Student: The target is a SpoIIAA-like protein from Alphaproteobacteria.

Target sequence: MFEILAESTPDILAIRISGKLDKSDYDRLHPWLDQRLHEQPRPAMLIVMEDFRGWDSLGAVVEDIKLDMAHHDDLRRIAMVGDQAWQKWMAMIAVPFVSAEIRYFDANEIDLARIWLRGSGNGNG

Starting binder: EPLTKDDRRFYSKLLRQLVFLFPELFDEEDRDFIELAAEELATGKELSFETLRRIARVIFKIGEKRGGEDGEELKRIAEDLLRKVREAEQ

In silico complex, binder last:
Amino acid sequence: MFEILAESTPDILAIRISGKLDKSDYDRLHPWLDQRLHEQPRPAMLIVMEDFRGWDSLGAVVEDIKLDMAHHDDLRRIAMVGDQAWQKWMAMIAVPFVSAEIRYFDANEIDLARIWLRGSGNGNG
Amino acid sequence: EPLTKDDRRFYSKLLRQLVFLFPELFDEEDRDFIELAAEELATGKELSFETLRRIARVIFKIGEKRGGEDGEELKRIAEDLLRKVREAEQ
Repeated sequence: MFEILAESTPDILAIRISGKLDKSDYDRLHPWLDQRLHEQPRPAMLIVMEDFRGWDSLGAVVEDIKLDMAHHDDLRRIAMVGDQAWQKWMAMIAVPFVSAEIRYFDANEIDLARIWLRGSGNGNG
Repeated sequence: EPLTKDDRRFYSKLLRQLVFLFPELFDEEDRDFIELAAEELATGKELSFETLRRIARVIFKIGEKRGGEDGEELKRIAEDLLRKVREAEQ
């Protein structure tokens, strides 16, 4: 399941993913992300993984890959907050496919993730 | 070249996700090969037609082992890759 978090702003987008993602989750996520990127270029993004168990089908995996390819250069920073060790490994797999800085944070480090996302305006190259 | 830049990104990420999500479906030789192939696709290294065909054969094999709608989708993906290789050889 995919949810937009109340803390989401035009400059720092925030979502939660939980359980297994399906194609209908991507049918909602794609137009939402497209609209946000149309309104403000290169935002940061917080992704909170809460009991995230992957994808319900290969079709959902393919939609995730397509979304990533469509927007691989559209975000400045991505913080992935996870509650399981395998999620860190998954985040590291994404690093070579996007231009954004990606960092993984454990669930108890979510405040550090928020701070890091706000600090991207310091002119880092 | 059989693969566009977008194709390389697609297959590279797909291969890594398959190994990560379905590790039990790979024998050791296929897993080692696929992990290396995914890295090479991501780095822009040229892959031979034989290597690309081997990637497709492994994807197809995983599709047979997985079964169901997922298995059929993996088989279609493998056949698509083989078609791209054949078209490039002509």

Tutor: None of these binders has been made or tested, so every structure and binding effect is a prediction.

Student: What does E73D do to the starting template?

Tutor: Predicted binding is about unchanged. The binder's Glu73 rests against the target's Leu58. Aspartate keeps the charge with less reach, but this mutant cannot be placed reliably, so its contacts are unknown. The template stays.

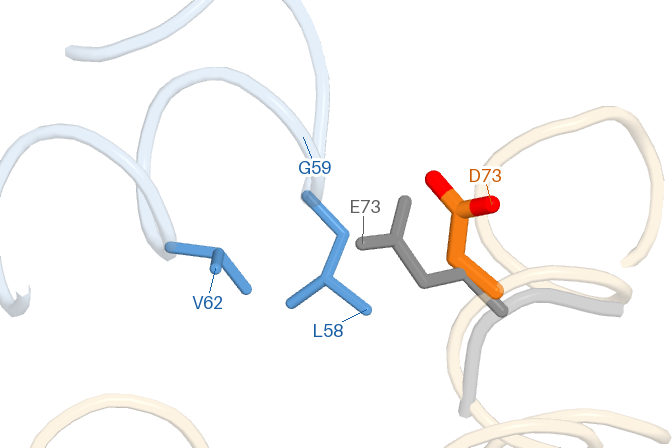
E73D near the target's Leu58, Gly59 and Val62, with the old side chain gray, the new one orange and target residues blue. These views use one predicted model apiece and draw its polar contacts as dashes; a bond that most other predictions lack is treated as absent in the text.

Student: What about R9N, F20M and F22H together?

Tutor: This mutant is predicted to bind worse. In the template, Arg9 hydrogen-bonds to the target's His72, Phe20 meets its Trp86, Trp89 and Ile93, and Phe22 grazes its Leu58. The new binding arrangement is uncertain, and no single edit can be blamed.

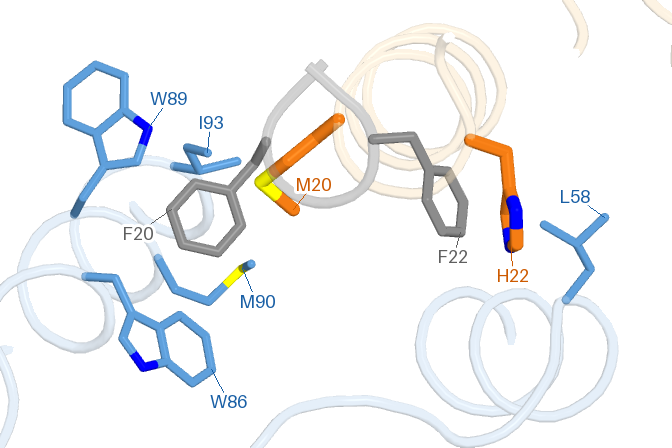
F20M and F22H with the target's Leu58, Trp86, Trp89 and Ile93.

Student: And D6V, Q17I and D70Y?

Tutor: Predicted binding is weaker. The template's Asp6 and Gln17 touch the target's Met69 and Val61, respectively, while Asp70 hydrogen-bonds to the backbone of its Leu58. Replacing Asp70 may cost that bond, but the mutant's position is too doubtful to tell.

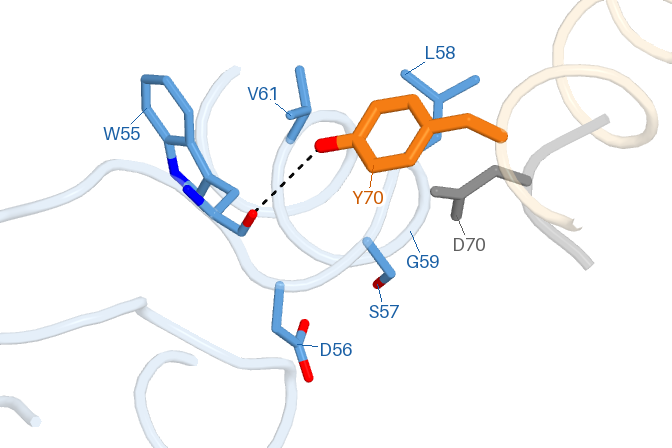
D70Y beside the target's Ser57, Leu58 and Gly59.

Student: How do L14Y, D70M and E73D fare?

Tutor: The combination is computed to be unfavorable. The binder's Leu14, which lies against the target's Ile65, becomes bulkier, and Met70 cannot mimic aspartate's hydrogen bonding. Either might matter, though again there is no dependable model of the complex. We keep the starting template.

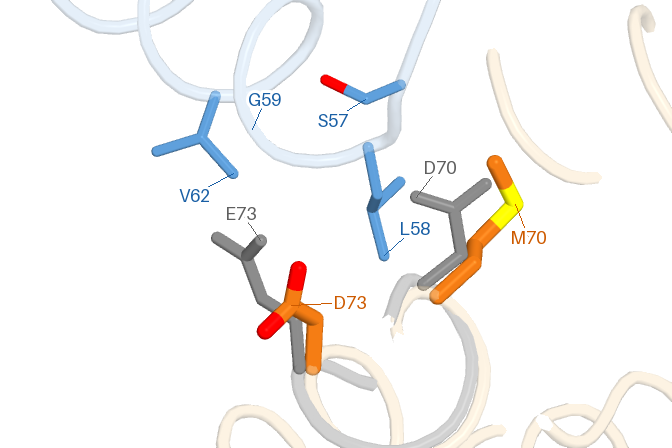
D70M and E73D near the target's Ser57, Leu58 and Val62.

Student: What happens with E39F?

Tutor: It is predicted to bind better and becomes the template. Neither glutamate nor phenylalanine at this site in the binder's second helix touches the target consistently here. The binder's Arg9 gains contact with the target's Phe97, but the contacts don't really explain the improvement.

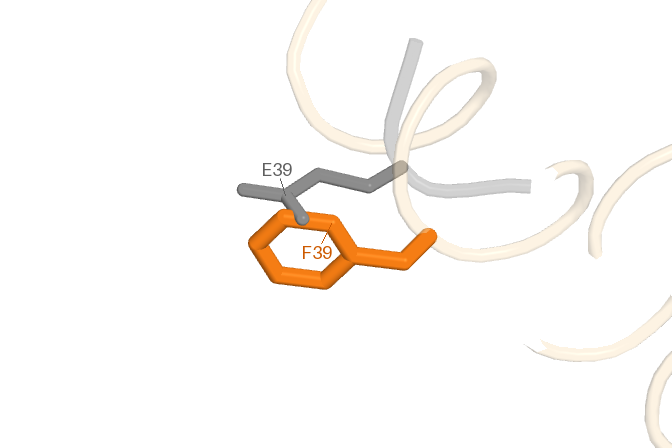
E39F, with no target residue close enough to be drawn.

Student: What comes of adding R9M, R16F and A42S?

Tutor: Predicted binding is much stronger, and all three are carried forward. In the binder's first helix, Arg9 touches the target's His72 and Phe97, whereas Met9 meets Asp68, Met69 and Phe97. Arg16 only brushes the target's Ile93 and Phe97, while Phe16 settles against Trp89, Met90 and Ile93. In the second helix, Ser42 keeps alanine's contact with the target's Phe97 and adds Ile93.

Nonpolar side chains probably suit this greasy surface better than charged arginines, though the credit belongs to the three edits as a group.

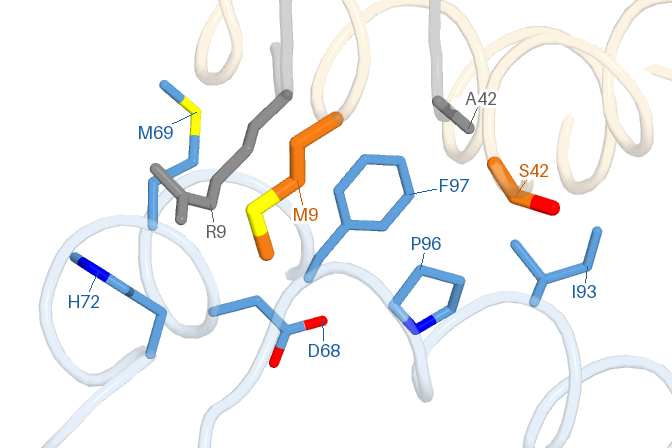
R9M and A42S among the target's Asp68, Met69, His72, Ile93 and Phe97.

Student: How does R8Y compare with that template?

Tutor: It is predicted to bind worse, so Arg8 stays. Both arginine and tyrosine only skim the target's Phe97. The ring finds no new partner, and the contacts leave the loss unexplained.

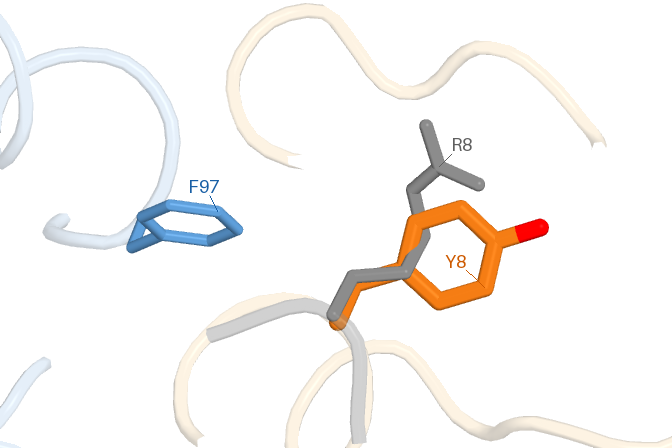
R8Y next to the target's Phe97.

Student: And F20V?

Tutor: This edit is computed to be highly favorable and joins the template. The binder's Phe20 touches the target's Trp86, while Val20 reaches both Trp55 and Trp86. A compact, branched side chain probably fits between the tryptophans more easily than another ring does.

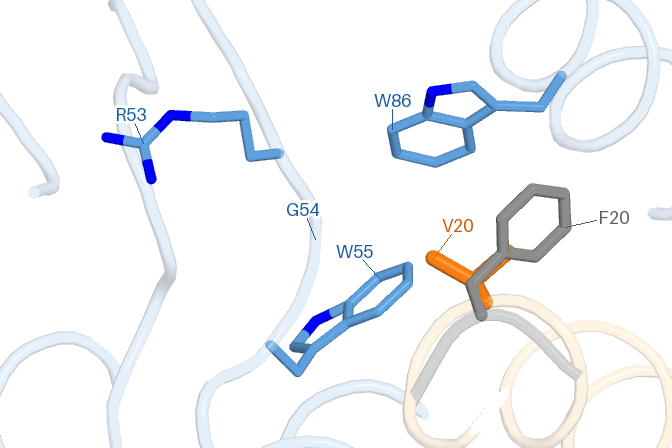
F20V with the target's Trp55 and Trp86.

Student: What about P2A?

Tutor: Predicted binding hardly changes. This position is in the loop that opens the binder, and neither residue has a lasting contact with the target. Pro2 stays.

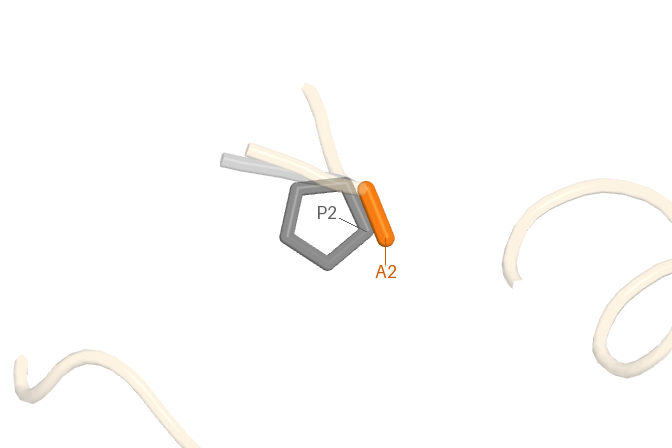
P2A, with no target residue near enough to show.

Student: What do Y11F, K13Q and D27S do?

Tutor: The mutant is predicted to bind about as well as the template and is not adopted. Binder positions 11 and 27 make no persistent target contact before or after. Lys13 forms salt bridges with the target's Asp64 and Asp68, whereas neutral Gln13 retains only the contact with Ile65. The binder's Ser42 also leaves the target's Pro96. The salt bridges may be dispensable, unless the other edits compensate.

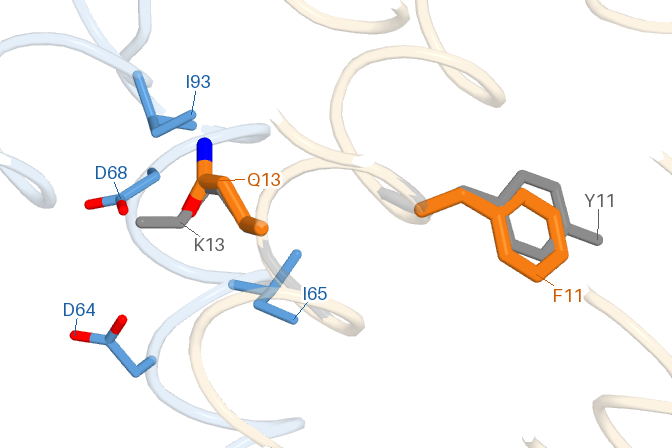
K13Q and Y11F with the target's Asp64, Ile65 and Asp68.

Student: How about E73L?

Tutor: Predicted binding is weaker, and Glu73 stays. Leucine touches the target's Leu58 just as glutamate does, so the extra hydrophobicity brings no new partner. The binder's Ser42 loses the target's Pro96, but that also happens in the previous mutant, so the cause is unclear.

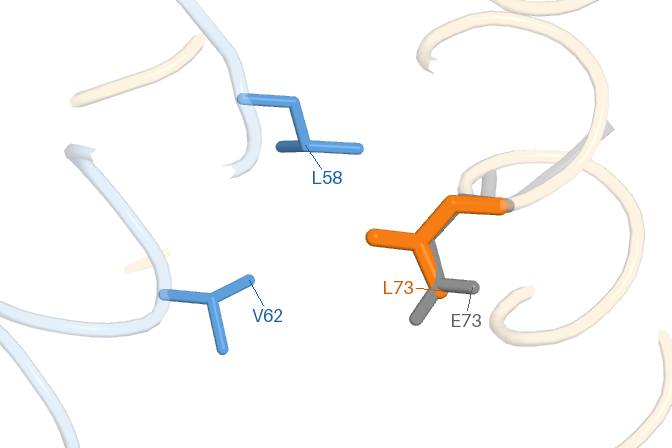
E73L beside the target's Leu58 and Val62.

Student: And D6E?

Tutor: It is computed to be roughly neutral. Either acidic residue leans on the target's Met69, suggesting that the extra length matters little. The template keeps Asp6.

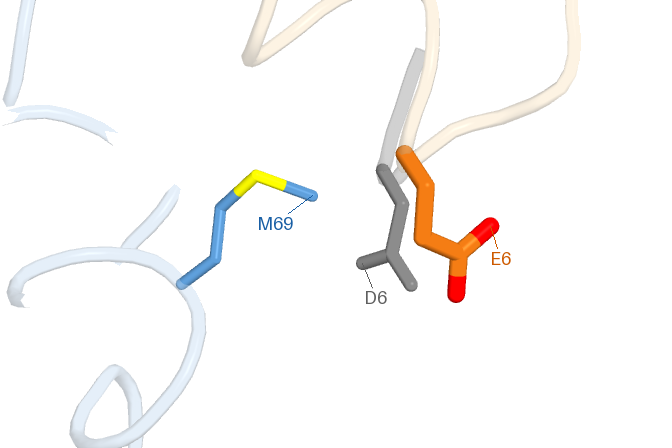
D6E beside the target's Met69.

Student: What is the effect of F10M?

Tutor: Predicted binding is similar. Methionine covers the target's Ile65 and Met69 as phenylalanine does, although the binder's Ser42 again slips off the target's Pro96. Nonpolar bulk seems sufficient here, with or without a ring. Phe10 remains.

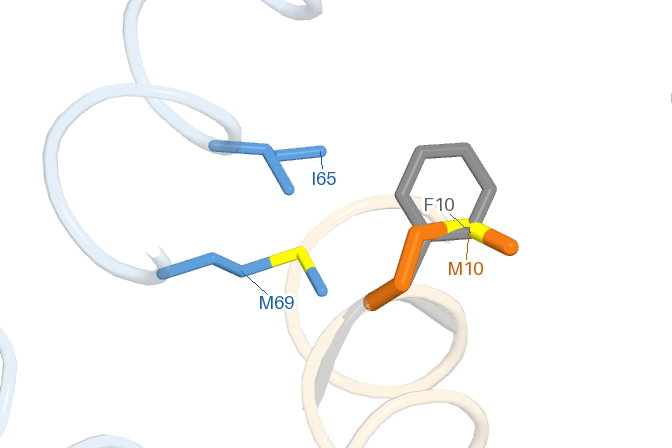
F10M against the target's Ile65 and Met69.

Student: What about L21F?

Tutor: It is predicted to bind far worse. The binder's Leu21 sits against the target's Ser57 and Leu58, while Phe21 instead meets Arg53, Gly54, Trp55 and Trp86. The binder's Lys5 and Phe22 pick up the target's Phe97 and Ser57, respectively. However, Phe16 loses the target's Trp86, Val20 loses its Trp55, and Gln17 loses a hydrogen bond to its Asp64. The larger ring appears to disturb the fit along the first helix, so Leu21 stays.

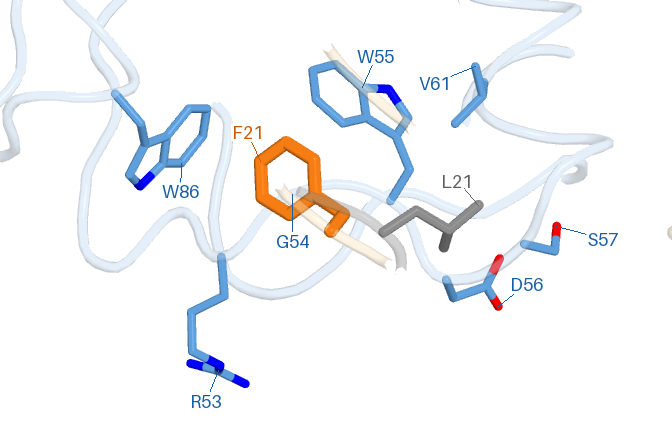
L21F with the target's Arg53, Gly54, Trp55, Ser57 and Trp86.

Student: And D70N?

Tutor: Predicted binding is much weaker, and the edit is dropped. Asn70, in the binder's fourth helix, still touches the target's Leu58 but lacks aspartate's hydrogen bond to that residue's backbone. The contact between the binder's Ser42 and the target's Pro96 also goes. Leu58 begins a helix, where exposed backbone NH groups welcome a negative charge, which may be why a neutral amide substitutes poorly.

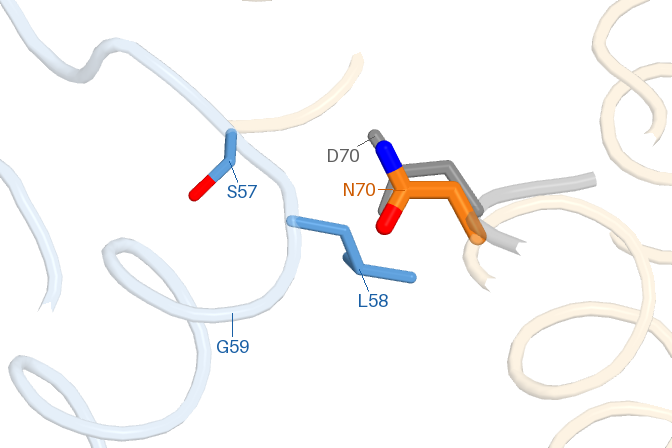
D70N near the target's Ser57, Leu58 and Gly59.

Student: How do D27S, I59M and E73L fare together?

Tutor: There is little change in predicted binding, and the template stands. Binder positions 27 and 59 have no regular target contact either way, and Leu73 still meets the target's Leu58. The binder's Asp70 gains the target's Ser57, while Lys13 loses its salt bridge to Asp64 and Ser42 loses Pro96. Since E73L alone is computed to be unfavorable, the other edits may offset it, but how is unclear.

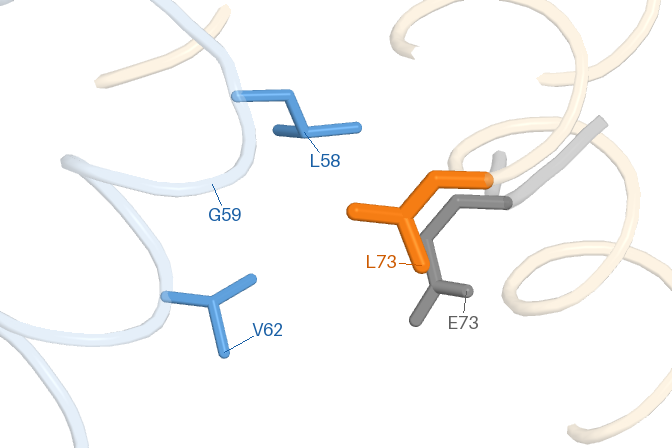
E73L with the target's Leu58, Gly59 and Val62.

Student: Which design comes out best overall?

Tutor: The template carrying R9M, R16F, F20V, E39F and A42S. It is predicted to bind far better than the starting binder, and its interface is modelled with confidence.

Final binder: EPLTKDDRMFYSKLLFQLVVLFPELFDEEDRDFIELAAFELSTGKELSFETLRRIARVIFKIGEKRGGEDGEELKRIAEDLLRKVREAEQ

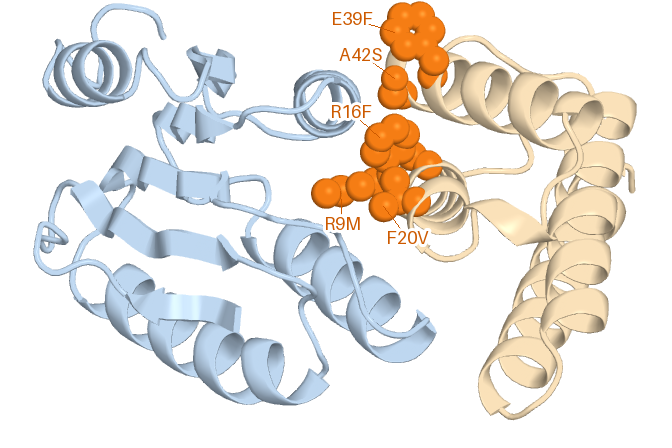
The final complex, with the target pale blue, the binder pale orange and side chains that differ from the start as orange spheres.

Student: What does this target want from a binder?

Tutor: The predictions favor a largely nonpolar face on the binder's first helix. Met9, Phe10 and Leu14 cover the target's Ile65, Met69 and Phe97 between them, and methionine also serves at position 10. Phe16 meets the target's Trp86, Trp89 and Met90. From the second helix, Phe39 reaches the target's Trp89 in the final model, and the small Ser42 fits against its Ile93, Pro96 and Phe97.

Size matters near the target's Trp55 and Leu58, where the predictions favor valine at binder position 20 and leucine at 21 over phenylalanine at either.

Among the binder's polar residues, Asp70 has the clearest support, bonding to the target's Leu58 backbone. Gln17 and Lys13 engage the target's Asp64, though the lysine's charge may be optional. The predictions argue against asparagine at 70, tyrosine at 8 and leucine alone at 73, so added hydrophobicity seems to help only where it fits.